An arginine in a loop of the target, a phage-associated protein of the BcepMu gp16 family from Burkholderiales, lies where both chains of an antibody Fv reach it. Around it are a short helix and a stretch of mixed basic and hydrophobic residues.

Target sequence: MVKTRAEVREEFARKGWSISGWAKQNGYSPNMAIAILADNEVNPRLKCLRGDAHNIAVQLGLKEGEISRAVGTRQLAAA

Starting Fv: VH: QVQLVQSGAEVKKPGASVKVSCKAFGYTFTDYDIHWVRQAPGQGLEWVGWINPKSGETNYAQKFQGRVTMTRDTSISTAYMELSRLRSDDTAVYYCARELTDNHALAIWGQGTMVTVSS VL: DIQMTQSPSSVSASVGDRVTIACRASESIYVSLNWYQQRPGKAPQLLIYAAILRASGVPSRFSGSGSGTDFTLTINSLQPEDFATYYCQQSYSDRYTFGGGTKLEIK

Predicted starting complex, target first:
């Protein structure tokens, strides 16, 4: 069952969890998790298609999919 | 390496058209939108529009509607911007830029093409 | 279209200083705010995307903050190569807009 970003934030509040703490504990960038959860629900501009962004979105329950750590050394195509 | 290489400088008279090319290297051309951004001498950046190379879909800034046409040729990994009915305030450097993977930020920029419009 | 208001238009600073540049959107753009650096005579380069994420290869002295309408770029411990013009840009709507730019000059 896919959650909204608001539902995830409310769950974290109920549990007393910080987004940064959760991200660190799971080996993710805190800022990436924060940006994903602060994005627009209807038309998100962080697409979360692959890499850590995908894994964060799946693990938070924002999308369906499988977590993979077998991504190559290049996480983002900046160049 | 990933790069965008643009066509050379153009000098045009008012009323003419210009077509600037942007050839992509080192990545799958159809996977990323190409944007066009211009900069008049001594001025800031101004967004002109984008093209989705896979579908050919475009979106233009309101001030350029009816004067700009963006196209592409996927067989040579090249995007084009044509600006018609040129006037002196169209004098600018025109950049093409590619989006970042999984985001709409502009990560890869061409070297720029100077277009000078003078009588 | 969404207007992006950038301030200040210019700032003078010394190597080693901390500088803060502001950008305000005319309506909420959530985190869809990007920062670019442009050195004289060069194409712009992406610094920050999604308001707070550094692009690959960008030094940690560059940081972004904010969401909604109010955003900040902070440069800690300025280096000689940081004297350039900085632009914010929203990518929330289908019609992107840039701020007017902030020129960072050596004092």
């Amino acid at each position: 069952m896919v959650k909204t970003r608001a539902e995830v934030r409310e769950e974290f509040a109920r549990k007393g969890w910080s987004i940064s703490g959760w991200a660190k504990q799971n080996g993710y960038s805190p800022n990436m998790a924060i940006a994903i959860l602060a994005d627009n629900e209807v038309n998100p501009r962080l697409k979360c298609l692959r890499g850590d962004a995908h894994n964060i979105a799946v693990q938070l329950g924002l999308k369906e999919g499988e977590i993979s750590r077998a991504v190559g050394t290049r996480q983002l195509a900046a160049a | 390496q990933v790069q965008l290489v643009q066509s050379g400088a153009e000098v045009k008279k008012p009323g003419a058209s210009v077509k600037v090319s942007c050839k992509a290297f080192g990545y799958t051309f159809t996977d990323y939108d190409i944007h066009w951004v211009r900069q008049a001498p001594g001025q800031g950046l101004e967004w002109v529009g984008w093209i989705n190379p896979k579908s050919g879909e475009t979106n233009y800034a309101q001030k350029f509607q009816g004067r700009v046409t963006m196209t592409r040729d996927t067989s040579i990994s090249t995007a084009y911007m044509e600006l018609s009915r040129l006037r002196s305030d169209d004098t600018a450097v025109y950049y093409c830029a590619r989006e970042l993977t999984d985001n709409h930020a502009l990560a890869i920029w061409g070297q720029g093409t100077m277009v000078t419009v003078s009588s | 279209d969404i207007q992006m208001t950038q301030s200040p238009s210019s700032v003078s600073a010394s190597v080693g200083d901390r500088v803060t540049i502001a950008c305000r959107a005319s309506e909420s753009i959530y985190v869809s705010l990007n920062w670019y650096q442009q050195r004289p005579g060069k194409a712009p380069q992406l610094l920050i995307y999604a308001a707070i994420l550094r692009a690959s290869g960008v030094p940690s002295r560059f940081s972004g903050s904010g969401s909604g309408t109010d955003f900040t770029l902070t440069i800690n411990s300025l280096q000689p190569e940081d004297f350039a013009t900085y632009y914010c840009q929203q990518s929330y709507s289908d019609r992107y807009t840039f701020g007017g730019g902030t020129k960072l000059e050596i004092k």

That arginine is R45. Antibody residues are marked HC (heavy chain) or LC (light chain) and numbered sequentially along each chain; unmarked residues are the target's. All structures and binding effects here are computed, with none tested by experiment. Each design makes swaps in the template, the best design so far.

## Design 1: LC positions 30 and 92

LC Y30W + LC Y92R replaces a CDR-L1 tyrosine lying against D39 and N40 and a CDR-L3 tyrosine hydrogen-bonded to N40. The pair is predicted to impair binding greatly. No reliable pose emerges, so any explanation is tentative, but the new arginine may be unwelcome near R45.

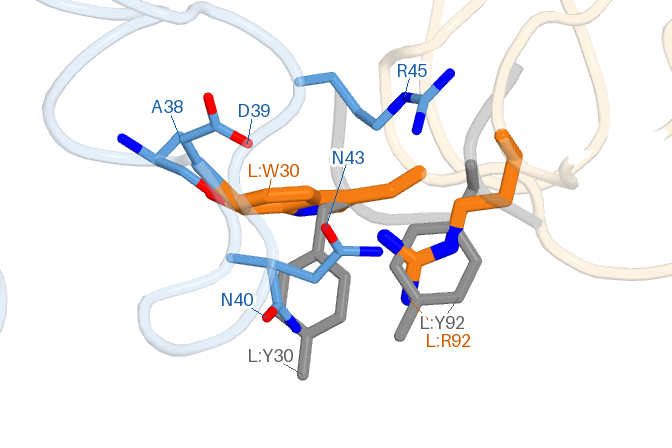
LC Y30W + LC Y92R near D39, N40 and R45, with old side chains gray, new ones orange and target residues blue. Here and below, any dashes link polar atoms that lie close in one sampled model; the text goes by what most predictions agree on, which may be fewer bonds.

## Design 2: position 32 of both chains

In HC Y32W + LC S32T, the CDR-H1 tyrosine has no steady target contact, while the CDR-L1 serine rests against R45. The result is far inferior by the score, and its placement is uncertain. Even threonine's extra methyl group may crowd R45, though the tryptophan could also be responsible.

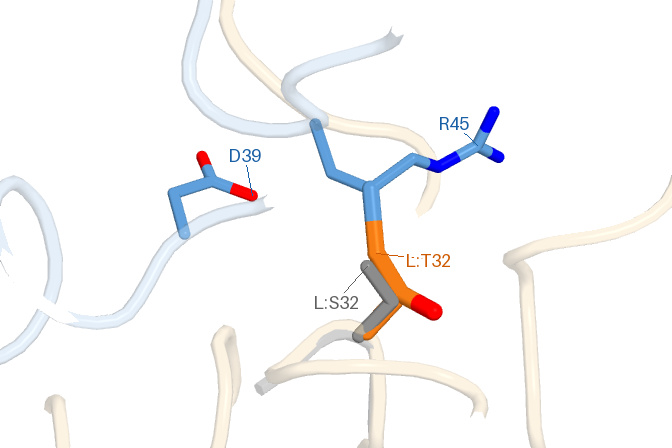
LC S32T beside D39 and R45.

## Design 3: HC 101 and LC 52

HC T101S + LC I52L alters a CDR-H3 threonine touching R50 and a CDR-L2 isoleucine on helix residues N31, I34 and A35. This design is predicted to improve binding and becomes the template.

The serine only grazes R50, A77 and A78. The leucine keeps the helix contacts, including a backbone hydrogen bond to N31, while LC L53 loses A35. These contacts do not explain the gain.

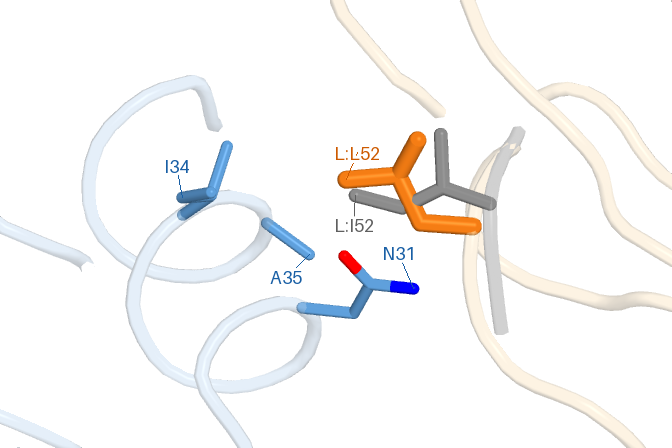
LC I52L beside N31, I34 and A35.

## Design 4: HC 100 and LC 32

HC L100D + LC S32L puts a charge at a CDR-H3 position now lacking steady contact and enlarges the serine beside R45. By the score it is far inferior, with no dependable pose. Leucine may be too bulky there.

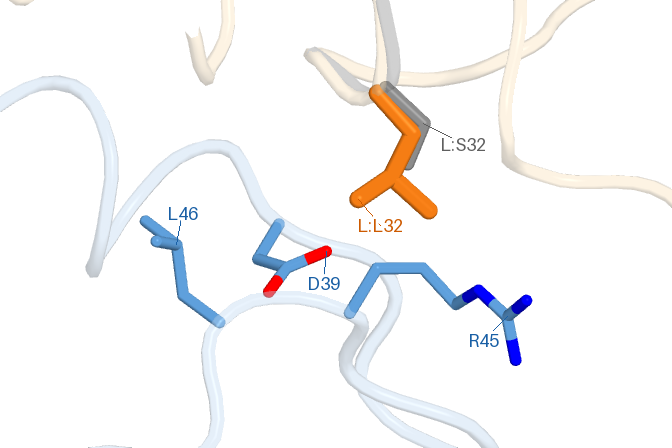
LC S32L near D39, R45 and L46, overlaid on the template's pose.

## Design 5: LC positions 31 and 96

LC V31F + LC Y96Q changes a CDR-L1 valine against A38 and D39 and a CDR-L3 tyrosine that brushes R45. The swaps are predicted to impair binding sharply. The complex cannot be modeled with confidence; perhaps phenylalanine overfills the space at the helix end.

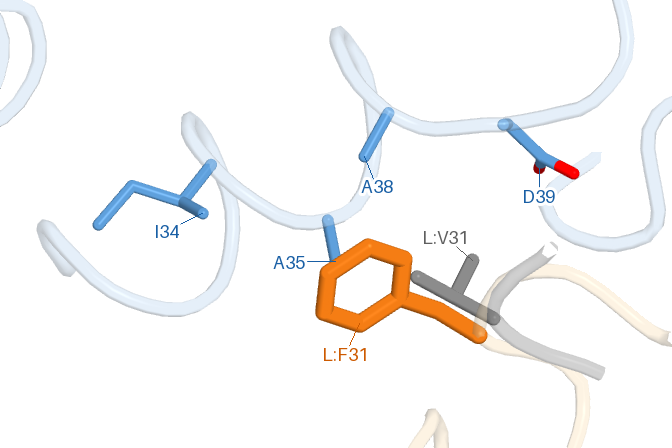
LC V31F near A35, A38 and D39.

## Design 6: LC positions 30 and 50

LC Y30N + LC A50W removes the ring over D39 and N40 and enlarges a CDR-L2 alanine touching L46. This variant is far inferior by the score. Its pose is unresolved, but lost ring packing and crowding at L46 are both plausible.

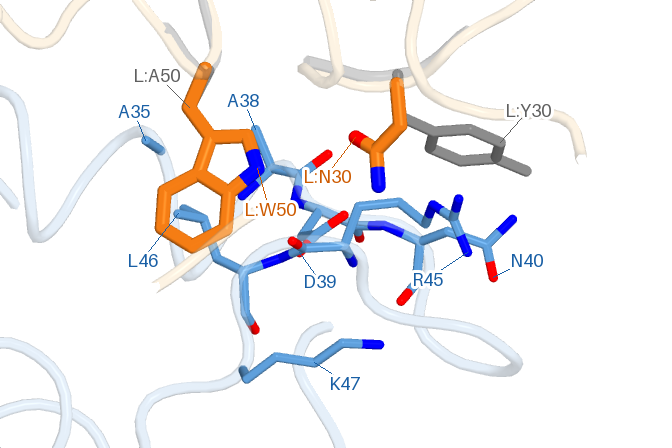
LC Y30N + LC A50W near D39, N40 and L46, overlaid on the template's pose.

## Design 7: HC 104 and LC 91

HC H104Y + LC S91D replaces a CDR-H3 histidine against R45 and K47 and a CDR-L3 serine whose backbone hydrogen-bonds to R45. Together they are predicted to improve binding greatly, and both enter the template.

The new residues keep those contacts. Elsewhere, HC E99 gains a salt bridge to K47, HC D102 hydrogen-bonds to the C48 backbone and LC L53 regains A35, while LC Y92 loses its hydrogen bond to N40. A larger ring and a nearby negative charge probably suit the long, basic side chains, though neither swap is tested alone.

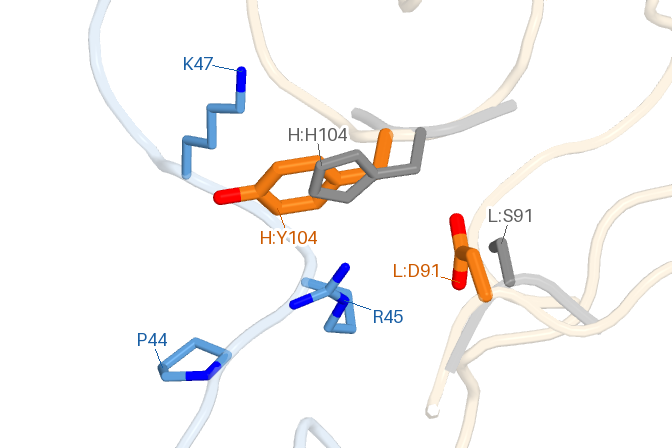
HC H104Y + LC S91D around P44, R45 and K47.

## Design 8: LC positions 30 and 91

LC Y30D + LC D91S replaces the tyrosine on D39 and N40 and restores serine where the backbone meets R45. The outcome is far inferior by the score, without a credible pose. Moving negative charge from near R45 to near D39 may trade attraction for repulsion.

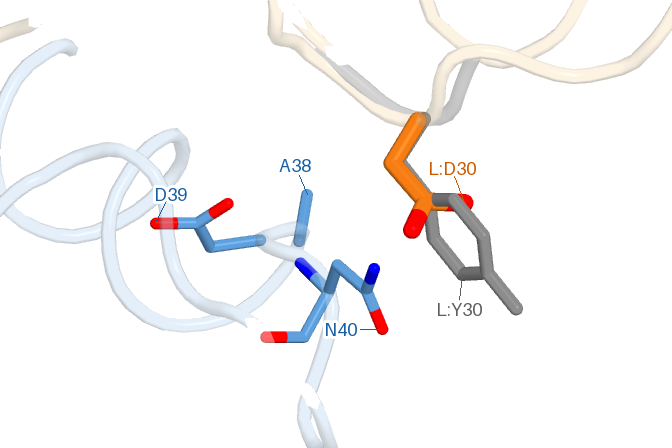
LC Y30D near A38, D39 and N40, overlaid on the template's pose.

## Design 9: HC 104 and LC 50

HC Y104E + LC A50F changes the tyrosine on R45 and K47 and the alanine on L46. It is predicted to impair binding severely.

The glutamate forms a salt bridge with R45, and the phenylalanine reaches A35, D39, R45 and L46. However, HC E99 loses its bridge to K47, and HC D102 its hydrogen bonds to the C48 and L49 backbones. The added contacts apparently cannot offset a loosened CDR-H3.

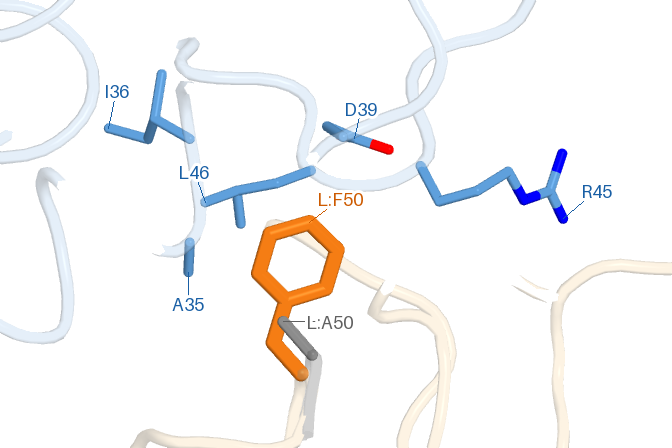
LC A50F among A35, D39, R45 and L46.

## Design 10: HC 101 and LC 32

HC S101T + LC S32Y swaps two serines, the first now hydrogen-bonded to the L76 backbone, the second skimming D39 and R45. The design is far inferior by the score and has no trustworthy pose. A tyrosine may simply not fit beside R45.

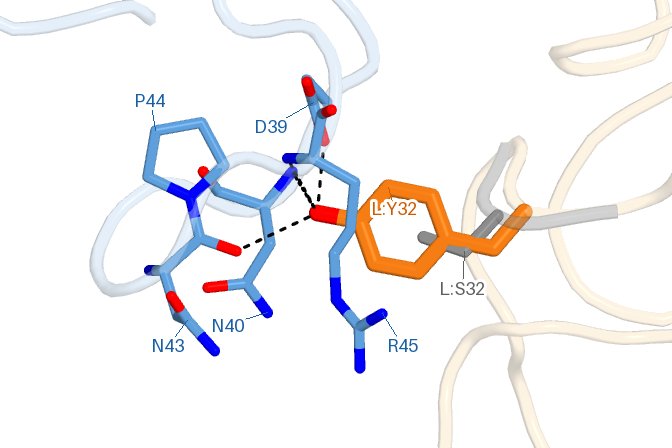
LC S32Y near D39, N40 and R45.

## Design 11: LC positions 30 and 52

LC Y30H + LC L52T shrinks both the ring on D39 and N40 and the leucine on the helix. These swaps are predicted to impair binding heavily. With the pose uncertain, reduced nonpolar packing is only a possible cause.

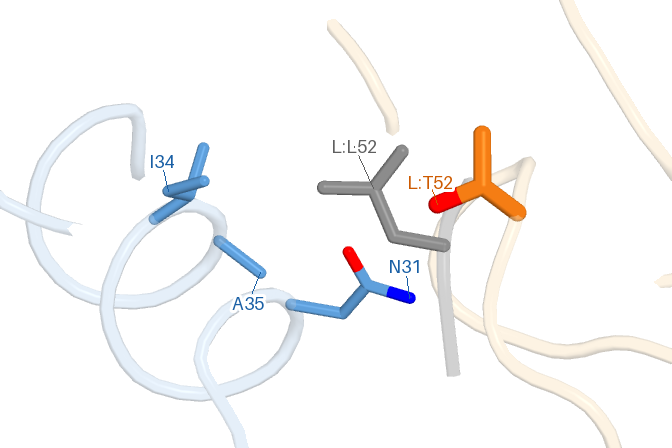
LC L52T beside N31, I34 and A35.

## Design 12: HC 99 and LC 30

HC E99W + LC Y30L replaces the CDR-H3 glutamate paired with K47 and the tyrosine against D39 and N40. By the score the variant is far inferior, and no convincing complex results. Tryptophan cannot form the salt bridge, and leucine may be a poor substitute for a flat ring.

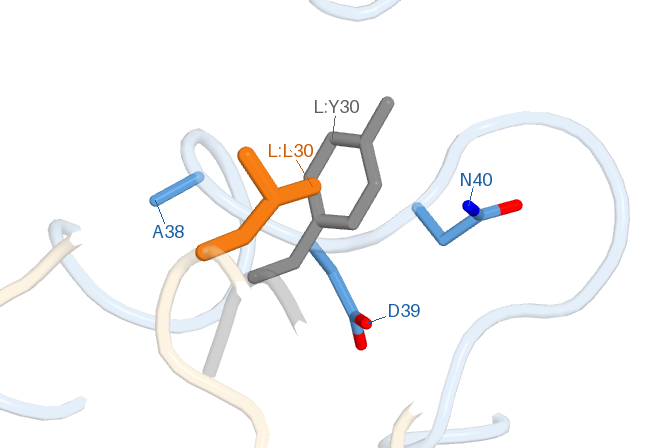
LC Y30L near A38, D39 and N40.

## Design 13: HC positions 32 and 101

HC Y32L + HC S101E changes a tyrosine without steady contact and the serine bonded to the L76 backbone. The design is superior by the score, and both swaps carry forward.

The glutamate forms a salt bridge with R50 and, through its backbone, a hydrogen bond to K47, which the leucine just brushes. HC D102 also pairs with R50 but releases C48 and L49, and HC E99 loses its bridge to K47. Two acids around R50 plausibly outweigh those losses, although the leucine may contribute.

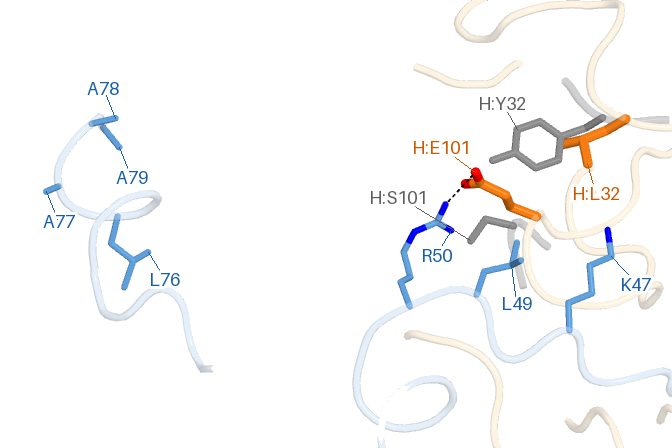
HC Y32L + HC S101E near K47, R50 and L76.

## Design 14: LC positions 52 and 91

LC L52V + LC D91E shortens the leucine on N31, I34 and A35 and lengthens the aspartate whose backbone bonds to R45. The combination is predicted to impair binding greatly. Although the glutamate adds a salt bridge to R45, the valine reaches only N31. Losing helix coverage may cost more than the bridge returns.

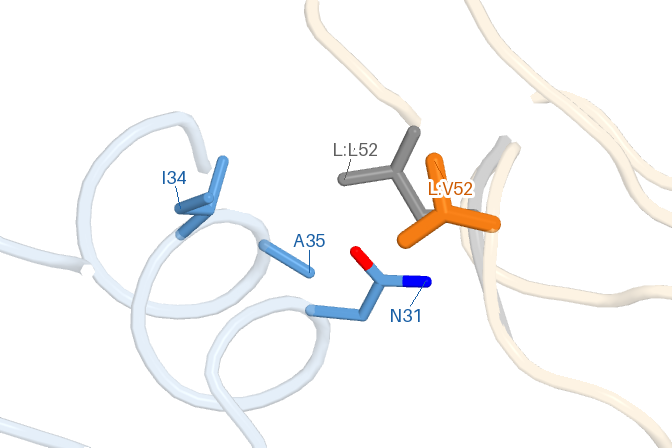
LC L52V beside N31, I34 and A35.

## Design 15: HC 104 and LC 91

HC Y104E + LC D91W replaces the ring on R45 and K47 and the aspartate next to R45. It proves far inferior by the score, with no settled pose. The likely costs are lost ring packing and too much bulk near R45.

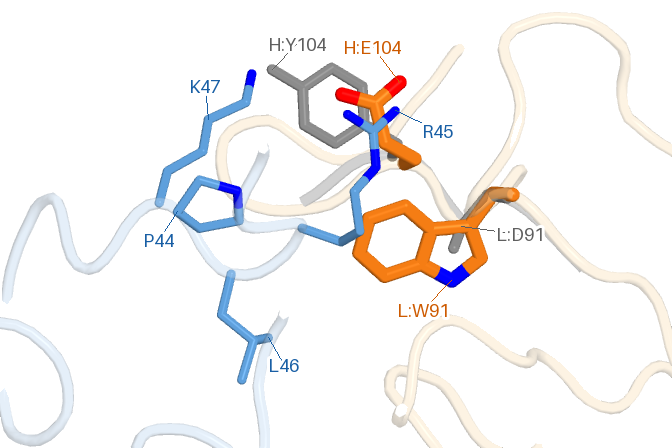
HC Y104E + LC D91W near R45 and K47, overlaid on the template's pose.

## Design 16: HC 104 and LC 92

HC Y104W + LC Y92N exchanges two tyrosines, one against R45 and K47, the other against N40. This pair is predicted to impair binding. Tryptophan retains both contacts and asparagine hydrogen-bonds to N40, so the cause is unclear; perhaps that bond does not replace a ring's packing.

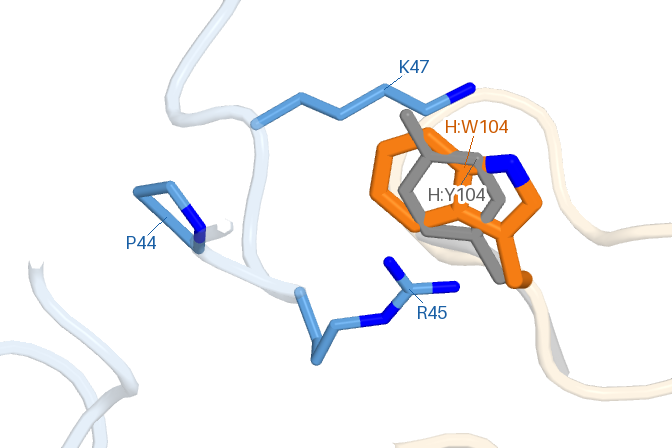
HC Y104W beside P44, R45 and K47.

## Design 17: HC positions 101 and 102

HC E101G + HC D102I removes both acids paired with R50. The result is inferior by the score. Both backbone hydrogen bonds to K47 survive and HC E99 regains its bridge to K47, but the R50 bridges vanish and LC L53 leaves L46. This suggests that charge pairing at R50 adds to what the backbone supplies.

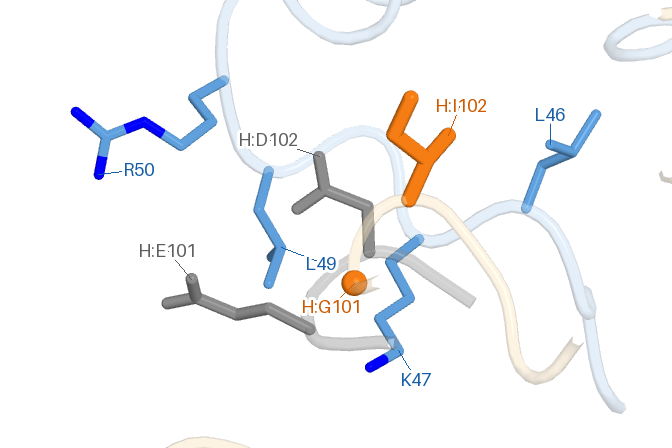
HC E101G + HC D102I near K47, L49 and R50.

## Design 18: LC positions 32 and 52

LC S32L + LC L52S replaces the serine lightly touching D39 and R45 and the leucine on the helix. The swaps are predicted to impair binding severely, leaving the pose undetermined. They may crowd R45 while uncovering I34 and A35.

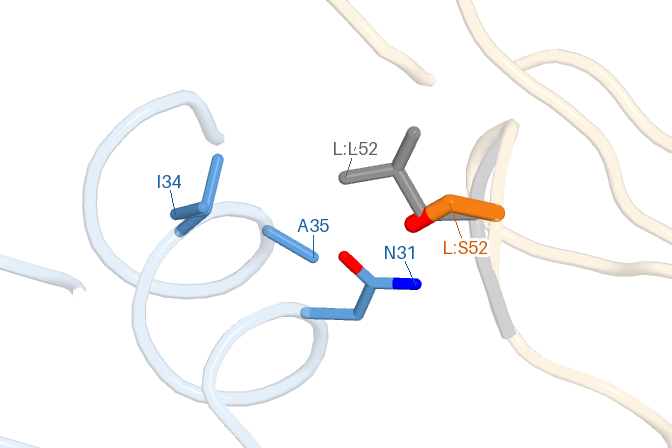
LC L52S near N31, I34 and A35, overlaid on the template's pose.

## What the target favors

Design 13 is the best overall, far superior to the start by the score and confidently modeled. Relative to the start, it carries HC Y32L + HC T101E + HC H104Y + LC I52L + LC S91D.

Its sequence: VH: QVQLVQSGAEVKKPGASVKVSCKAFGYTFTDLDIHWVRQAPGQGLEWVGWINPKSGETNYAQKFQGRVTMTRDTSISTAYMELSRLRSDDTAVYYCARELEDNYALAIWGQGTMVTVSS VL: DIQMTQSPSSVSASVGDRVTIACRASESIYVSLNWYQQRPGKAPQLLIYAALLRASGVPSRFSGSGSGTDFTLTINSLQPEDFATYYCQQDYSDRYTFGGGTKLEIK

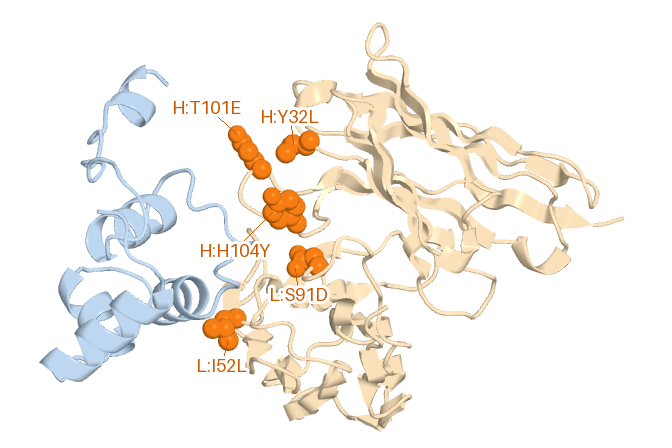
The final complex, with the target pale blue, the Fv pale orange and side chains that differ from the start as orange spheres.

Because the swaps come in pairs, preferences at single positions are inferences. Along the basic loop, the predictions favor acids at HC 101 and HC 102, whose side chains pair with R50 while their backbones bond to K47. They also favor tyrosine at HC 104, across R45 and K47, together with aspartate at LC 91.

On the helix, the preferred design has leucines at LC 52 and LC 53. It keeps tyrosines at LC 30 and LC 92 around N40, a compact valine at LC 31 against A38, and LC Y49 and LC A50 against L46.

The predictions argue against enlarging LC S32 or LC A50, shortening LC L52, replacing LC Y30 or removing the ring at HC 104. Even a new salt bridge to R45 does not appear to make up for packing lost in the same design.